Q: What chemical problem does this site on the STAS domain-containing protein from Thiohalophilus sp. pose for an antibody Fv?

A: It mixes oily and charged surface. Helical leucines and a valine lie beside lysines, arginines, glutamines and acidic residues, so a binder has to cover the hydrocarbon while giving partners to the polar groups it buries. Every structure and change in binding here comes from computation, with nothing measured.

Q: Residues are numbered sequentially along each chain, without an antibody numbering scheme.

The target is: MSVSSEQVNHGKECIIRIGDRLVYRLYREFRQAYTDCDPATELITVDLQNTRYIDSSALGMMLLLKKHARDNQRQIRMINVSDTILRAFEIVQLDTQFDISSSTTEKRQHAT

The starting design is: VH: EVQLQESGAELMKPGASVKISCKATGYLIKFFDMEWIKQRPGHSLEWIGEILPFFSETYYNEKVKGKVTFTADASSNTAYMQLSSLTSEDSAVYYCARNDKAPLYWGQGTTLTVSS VL: DIELTQSPATLSVTPGDSVSLSCRASQSVRNNLHWYQQKSHESPRLLIKYASTLESGIPSRFSGSGSGTDFTLSINSVETEDFGVYFCQQYNKYPLTFGGGTKLDIK

Predicted structure:
Amino acid sequence: MSVSSEQVNHGKECIIRIGDRLVYRLYREFRQAYTDCDPATELITVDLQNTRYIDSSALGMMLLLKKHARDNQRQIRMINVSDTILRAFEIVQLDTQFDISSSTTEKRQHAT
Amino acid sequence: EVQLQESGAELMKPGASVKISCKATGYLIKFFDMEWIKQRPGHSLEWIGEILPFFSETYYNEKVKGKVTFTADASSNTAYMQLSSLTSEDSAVYYCARNDKAPLYWGQGTTLTVSS
Amino acid sequence: DIELTQSPATLSVTPGDSVSLSCRASQSVRNNLHWYQQKSHESPRLLIKYASTLESGIPSRFSGSGSGTDFTLSINSVETEDFGVYFCQQYNKYPLTFGGGTKLDIK
Repeated sequence: MSVSSEQVNHGKECIIRIGDRLVYRLYREFRQAYTDCDPATELITVDLQNTRYIDSSALGMMLLLKKHARDNQRQIRMINVSDTILRAFEIVQLDTQFDISSSTTEKRQHAT
Repeated sequence: EVQLQESGAELMKPGASVKISCKATGYLIKFFDMEWIKQRPGHSLEWIGEILPFFSETYYNEKVKGKVTFTADASSNTAYMQLSSLTSEDSAVYYCARNDKAPLYWGQGTTLTVSS
Repeated sequence: DIELTQSPATLSVTPGDSVSLSCRASQSVRNNLHWYQQKSHESPRLLIKYASTLESGIPSRFSGSGSGTDFTLSINSVETEDFGVYFCQQYNKYPLTFGGGTKLDIK
């Protein structure tokens, strides 16, 4: 499955896991993953551990997620972001809009 | 560097319409919410609304329902706010602001004066 | 609409004094509360985002604290360039709203 979700922390966190590619074909699945989160959700975590490619539509999909999170008084973070994907965000300055943890940073933080 | 340049001061008659521009340099407007904010002399700041240019998605403060329209032009990297049916209560300074996690980069403001 | 009430309306101080400015929300805004400085005839300048995070390039004498409904902006050892009006702003719920402002004047 290219997009999956899991509720954790007694329904207060929704983890959305992206497969190899985040592209326009996944728009409906991605949107449904965050709109179907538990009403108690306060944090949406986008896990890009397995993601090697994004296109320009993926950038737009992240902006729609940001709008959804504000409309529903939720926060967003992105975790396990590879250097390649982080550079793509940085080129368009999208990284200034999100809390992003890189794969390198996450490795150091999870060193137990 | 990120800069927002607004169009110049406007002197208008009641009942007219005006279009204020906000030209961005140093980034692409399509990827950021653009906030529009009003400030009457001696008053606090009032949020008018926002546009996300990527999808042309707009949100308007209910207080400005039917008065304000936001547009954006990616090719000129410029956002626009149109005000219609002007009254003296529309006399204010109008700011555009790029929203990162909060409104961070602000235009210089456009002074609108509506008088008979 | 979430109402933000700032106090005091005006605060007169001597350079070198330390001050605290209050912002109270009519309902919880969690930490989605931001502070701005506006000098005469200038656009607002972001000082603090998310209640306590200092914006890049802002002097360390500025700090923010609070969560939920009660927030404070603190200025340690006020300098002459700090005089102006300070606004709080919430982005937790539409519409975005601003406080009425606190004017920081020289005594």

The template is the best design so far. Heavy-chain D100 hydrogen-bonds to the target's T96 and, through its backbone, to K66. Is the D100A variant predicted to bind more strongly?

A: No, it is predicted to bind far more weakly, with no reliable placement on the target, and is dropped. Alanine keeps the backbone but lacks the carboxylate, which suggests that the polar side chain helps anchor this loop.

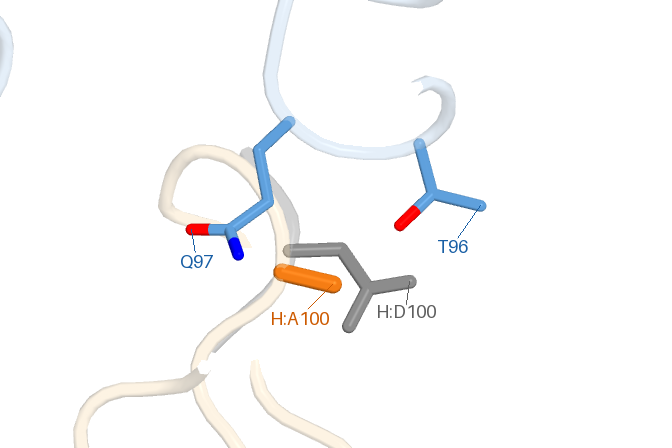
Heavy-chain D100A near target T96 and Q97, with the old side chain gray, the new one orange and target residues blue. The close-ups each come from a single predicted structure, whose polar contacts are dashed; some don't hold up in repeat predictions, and the text doesn't count them.

Q: Heavy-chain F31 rests against target L59, L63 and V92, and its backbone bonds to Q97. Does F31Y raise, lower or preserve predicted binding?

A: It raises it, and this variant becomes the template. Y31 keeps V92 and the Q97 bond but leaves the leucines. Heavy-chain F55 shifts toward target L63 and K67, and heavy-chain E57 gains a salt bridge to K67. The hydroxyl has no evident partner, so the benefit may come from this resettling.

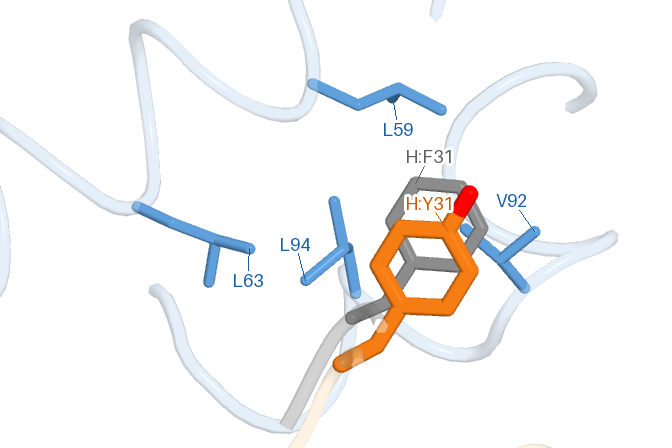
Heavy-chain F31Y with target L59, L63, V92 and L94.

Q: Heavy-chain F55 lies across target L63, L64 and K67, while light-chain Y50 grazes Q75. Is heavy-chain F55I with light-chain Y50S positive, negative or null for predicted affinity?

A: Strongly negative, most likely. No dependable complex is predicted, and the template stays. Branched isoleucine may fit the helix poorly, or small serine may remove support near target Q75; the pair cannot be separated.

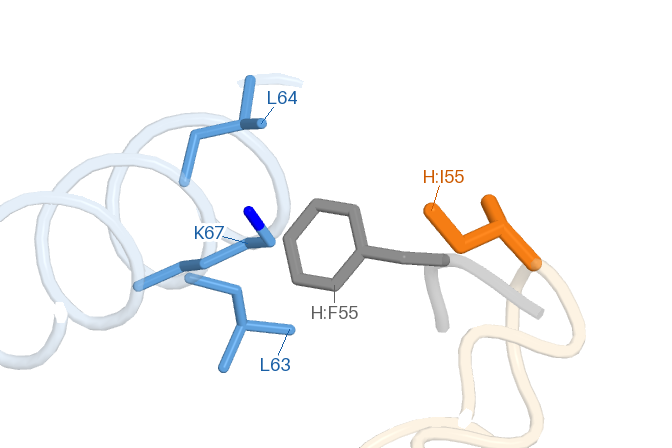
Heavy-chain F55I, laid onto the earlier design's pose, with target L63, L64 and K67.

Q: Heavy-chain F54 covers target G60 and L63, and heavy-chain Y59 just reaches K67. How do F54T and Y59L together affect computed binding strength?

A: Predicted strength falls sharply, the docking becomes uncertain, and neither swap is kept. Glycine leaves a shallow spot on a helix that a ring can cover better than threonine, though losing heavy-chain Y59 could matter too.

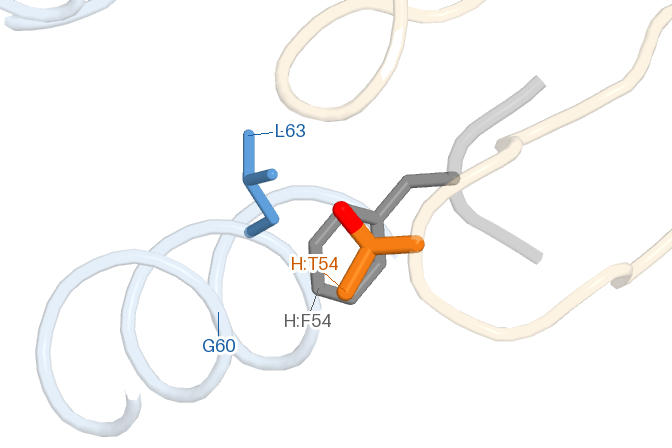
Heavy-chain F54T with target G60 and L63.

Q: Heavy-chain R98 hydrogen-bonds to target Q93. Evaluate R98N as modelled: better binder, worse binder or equivalent?

A: A much worse binder in the prediction, with no settled position, so R98 stays. Asparagine can hydrogen-bond, but it presumably lacks the reach or charge needed here.

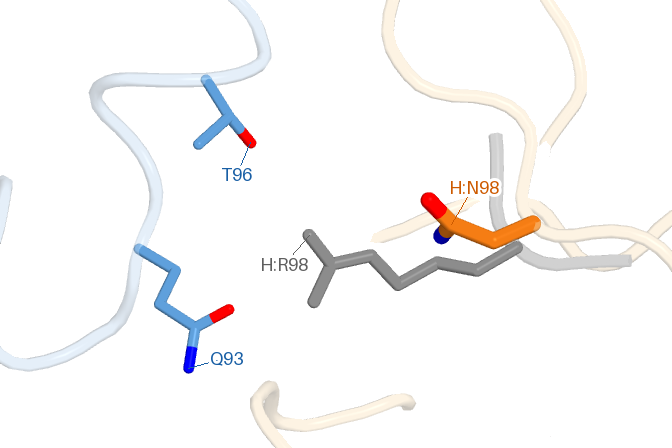
Heavy-chain R98N, laid onto the earlier design's pose, with target Q93 and T96.

Q: Heavy-chain D33 forms a salt bridge with target R70, and light-chain N92 brushes Q73. Would heavy-chain D33Y with light-chain N92L be predicted to bind more weakly than the template, or more strongly?

A: Far more strongly, the prediction says, and both swaps enter the template. Y33 lies against target K66 and R70, and L92 against Q73. Heavy-chain E35 now pairs with R70, although light-chain Y91 loses its bond to it. Lysine and arginine have long hydrocarbon stems, so a ring can plausibly cover them while another acid meets the charge. Either swap may contribute.

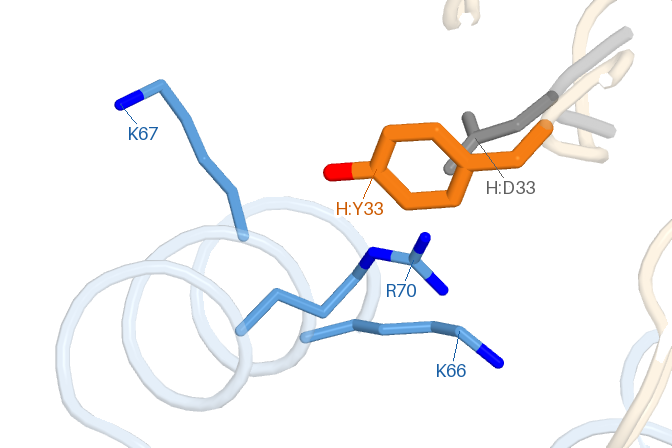
Heavy-chain D33Y with target K66, K67 and R70.

Q: Heavy-chain L52 now has no lasting target contact, and light-chain Y94 leans on and hydrogen-bonds to target R70. Is heavy-chain L52Y with light-chain Y94R predicted to bind more strongly?

A: Yes, it appears to, and both are carried forward. Y52 meets target L63 and K67 and bonds to the L63 backbone. R94 forms a salt bridge with target D71, but also sits against the like-charged R70. The binder's nearby acids may soften that repulsion.

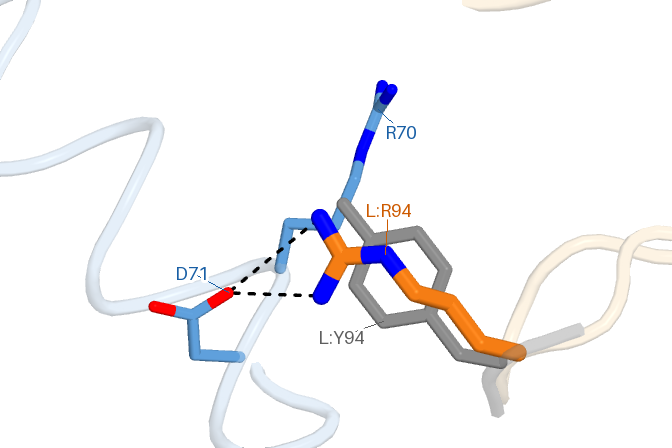
Light-chain Y94R with target R70 and D71.

Q: Heavy-chain F32 presses against target Q93 and Q97. Does F32Q raise, lower or preserve predicted binding?

A: It lowers it, so F32 remains. Q32 only skims target K66, T96 and Q97, while heavy-chain G26 and Y31 lose their backbone bonds to Q93 and Q97. The rigid ring probably holds the loop in register, even among polar neighbors.

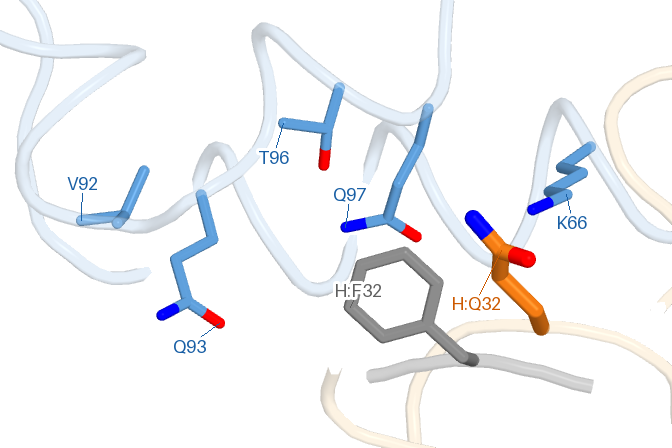
Heavy-chain F32Q with target K66, V92, Q93, T96 and Q97.

Q: Heavy-chain Y31 now touches target L63 and V92 and bonds to Q97, while heavy-chain Y33 rests on R70. How does Y31I with Y33L rate for predicted affinity?

A: Negative, most likely, and the tyrosines stay. L33 still meets target R70, but I31 keeps only the backbone bond. Heavy-chain Y52 loses L63, and heavy-chain R98 loses its bond to Q93. Smaller aliphatic groups seem to fill this region less well, though either swap could be responsible.

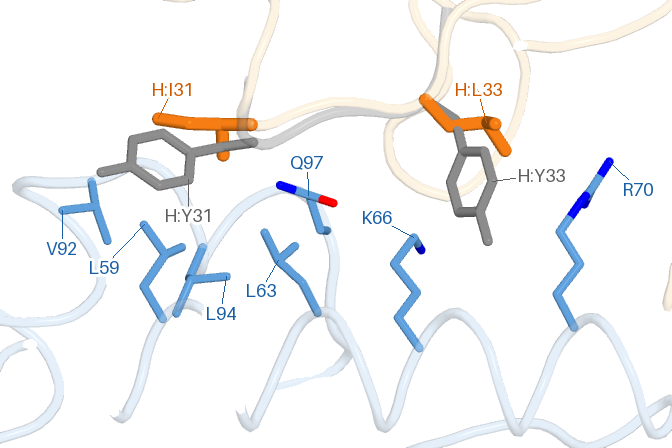
Heavy-chain Y31I and Y33L with target L59, L63, K66, R70, V92, L94 and Q97.

Q: Heavy-chain F55 contacts target L63 and L64. Light-chain R30 pairs with target E42 and bonds to the Q73 backbone. What is the impact of heavy-chain F55L with light-chain R30K?

A: Predicted binding is essentially unaffected, and the template is unchanged. L55 covers target L64 and K67, and K30 keeps the E42 salt bridge without the Q73 bond. Preserving oiliness at one position and charge at the other appears sufficient.

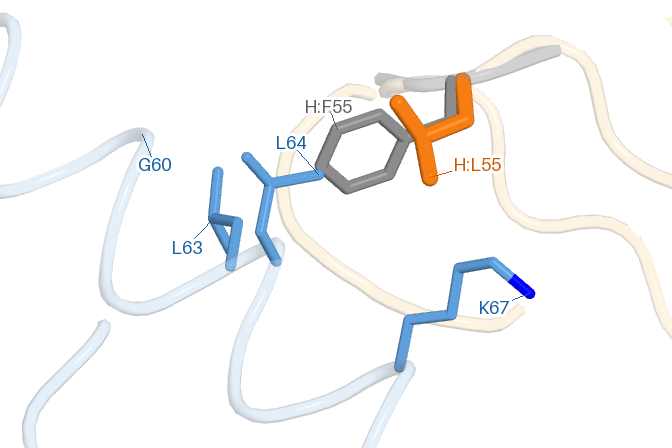
Heavy-chain F55L with target G60, L63, L64 and K67.

Q: Heavy-chain Y52 sits against target L63 and K67 and bonds to the L63 backbone. Is Y52N better, worse or equivalent?

A: Equivalent, as modelled, so Y52 is retained. N52 makes no persistent contact, while heavy-chain K101 trades a bond to the target's F98 backbone for a salt bridge with D99. The tyrosine's contacts therefore look dispensable, hinting that light-chain Y94R supplied much of their joint gain.

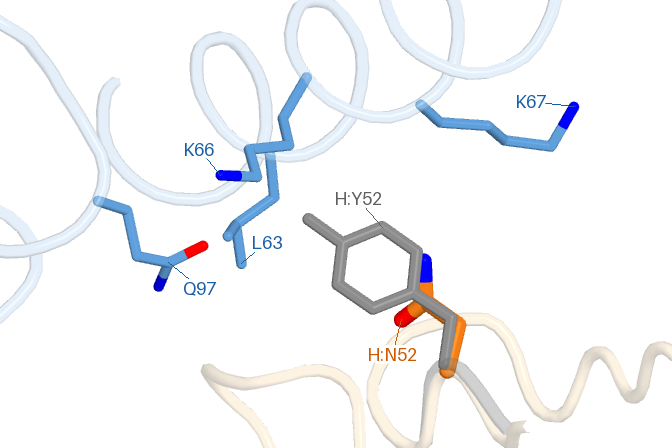
Heavy-chain Y52N with target L63, K66, K67 and Q97.

Q: Heavy-chain R98 still bonds to target Q93. Would R98Q be expected to bind more weakly than the template, or more strongly?

A: Much more weakly, as predicted here, and it is set aside. Q98 loses steady contact, and the links from heavy-chain E35 to target R70 and heavy-chain D100 to target K66 also go. With both amides faring badly, arginine's length or charge probably organizes more than its own hydrogen bond.

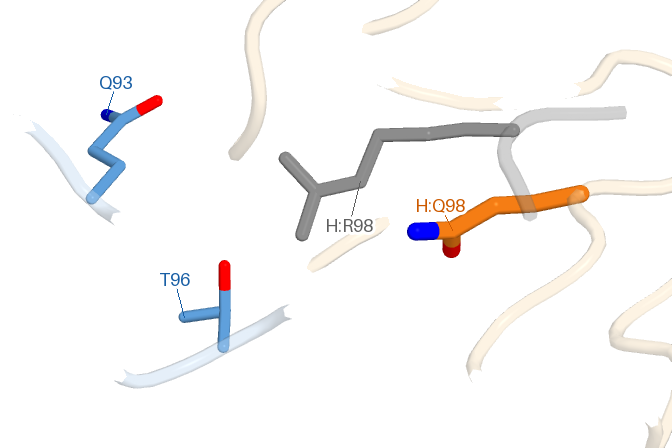
Heavy-chain R98Q with target Q93 and T96.

Q: Heavy-chain F54 lies over target G60 and L63, and heavy-chain N99 lightly touches R70. Is F54Y with N99S predicted to bind more strongly?

A: No, it appears weaker in the prediction, and neither is kept. Y54 holds the same contacts and S99 has no stable ones, while heavy-chain G26 and Y31 lose their backbone bonds to target Q93 and Q97. The local contacts do not explain that shift.

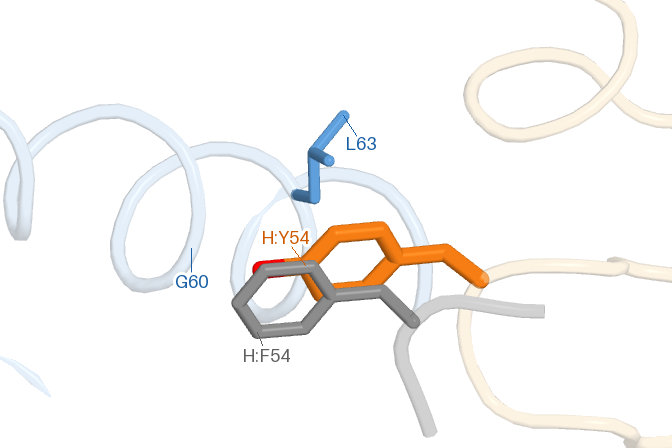
Heavy-chain F54Y with target G60 and L63.

Q: Heavy-chain F32 meets target Q93 and Q97, and light-chain R30 engages E42 and Q73. Does heavy-chain F32I with light-chain R30N raise, lower or preserve predicted binding?

A: It lowers it greatly, leaving no trustworthy binding geometry, and the template stands. The variant removes both a ring that seems to position its loop and the charge facing target E42, so either loss could count.

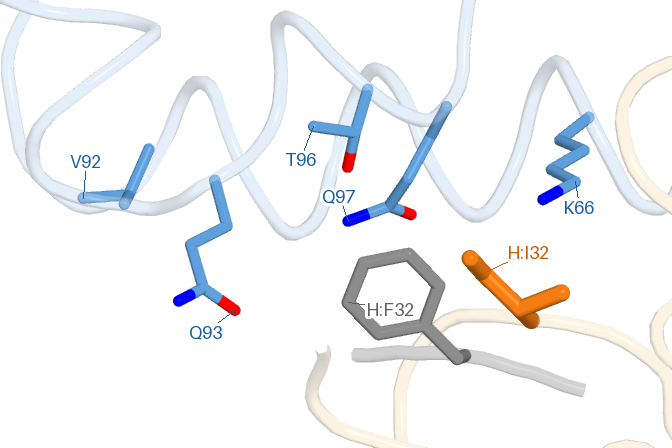
Heavy-chain F32I with target K66, V92, Q93, T96 and Q97.

Q: Heavy-chain Y33 rests on target R70, and heavy-chain F55 on L63 and L64. Is Y33D with F55L positive, negative or null for computed affinity?

A: Negative, most likely, so it is not adopted. D33 forms salt bridges with target K66 and R70, and L55 meets L64 and K67, but heavy-chain E35 loses R70. Since F55L was tolerated in another pairing, suspicion falls on the aspartate. Salt bridges cost desolvation and may repay less than a covering ring.

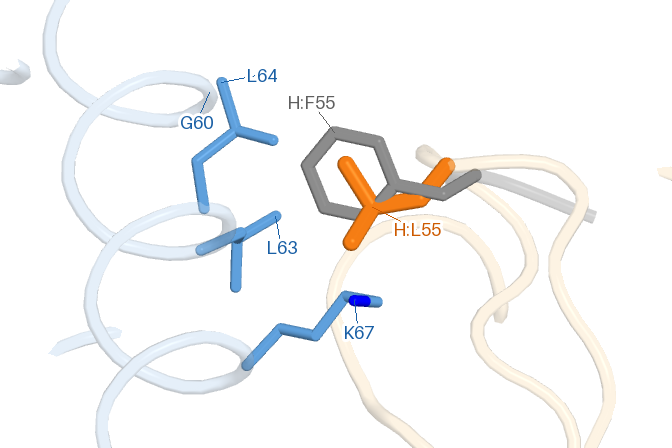
Heavy-chain F55L with target G60, L63, L64 and K67.

Q: Heavy-chain Y27 grazes target Q93, and heavy-chain Y52 contacts L63 and K67. How do Y27F and Y52R together affect modelled binding strength?

A: Predicted strength drops steeply, no credible arrangement emerges, and both are discarded. Since asparagine is tolerated at heavy-chain 52, the trouble may be arginine's charge near target K66, K67 and R70, though Y27's lost hydroxyl could also matter.

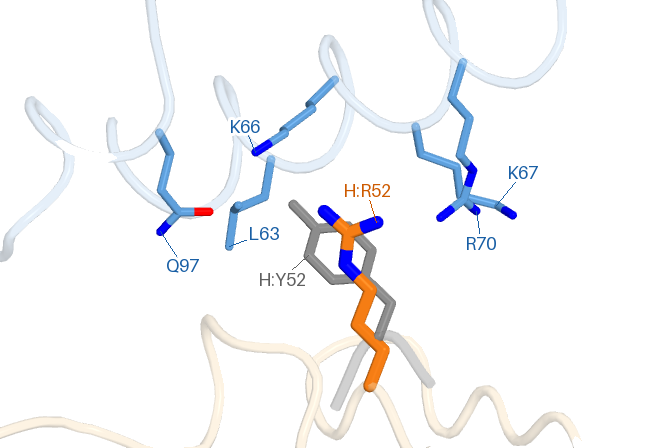
Heavy-chain Y52R with target L63, K66, K67, R70 and Q97.

Q: Which design is best overall?

A: The one carrying heavy-chain F31Y, D33Y and L52Y with light-chain N92L and Y94R. It is predicted to bind far better than the start, with a confidently modelled interface.

Its sequence is: VH: EVQLQESGAELMKPGASVKISCKATGYLIKYFYMEWIKQRPGHSLEWIGEIYPFFSETYYNEKVKGKVTFTADASSNTAYMQLSSLTSEDSAVYYCARNDKAPLYWGQGTTLTVSS VL: DIELTQSPATLSVTPGDSVSLSCRASQSVRNNLHWYQQKSHESPRLLIKYASTLESGIPSRFSGSGSGTDFTLSINSVETEDFGVYFCQQYLKRPLTFGGGTKLDIK

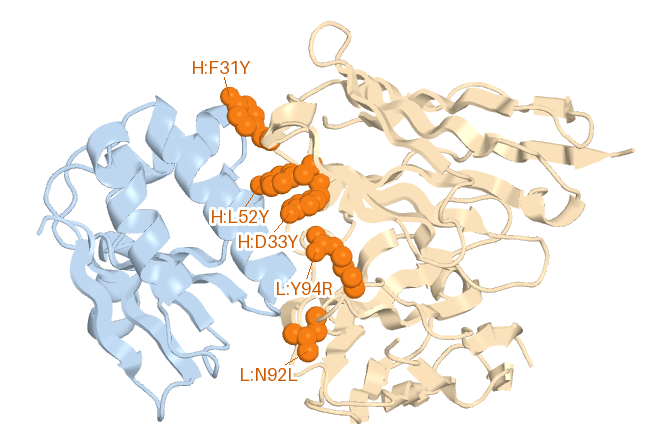
The final complex, with the target pale blue, the binder pale orange and side chains that differ from the start as orange spheres.

Q: What does this target want from a binder?

A: The predictions favor aromatic cover supported by well-placed polar groups. On the heavy chain, that means Y31 against target L63 and V92, F32 against Q93 and Q97, and Y33 over R70, whose charge is met by heavy-chain E35 and E50. Heavy-chain R98 and D100 appear to be key anchors at target Q93 and T96. Heavy-chain F54 and either phenylalanine or leucine at 55 cover the target's G60 to L64 stretch, while heavy-chain 52 accepts tyrosine or asparagine.

On the light chain, they favor a positive residue at 30 facing target E42 and, less certainly, R94 facing D71. They argue against shortening the heavy-chain anchors or replacing F32 with glutamine. On evidence from paired swaps, they also disfavor giving up the rings at heavy-chain 31, 33 and 54, or placing arginine at heavy-chain 52 beside the target's basic helix.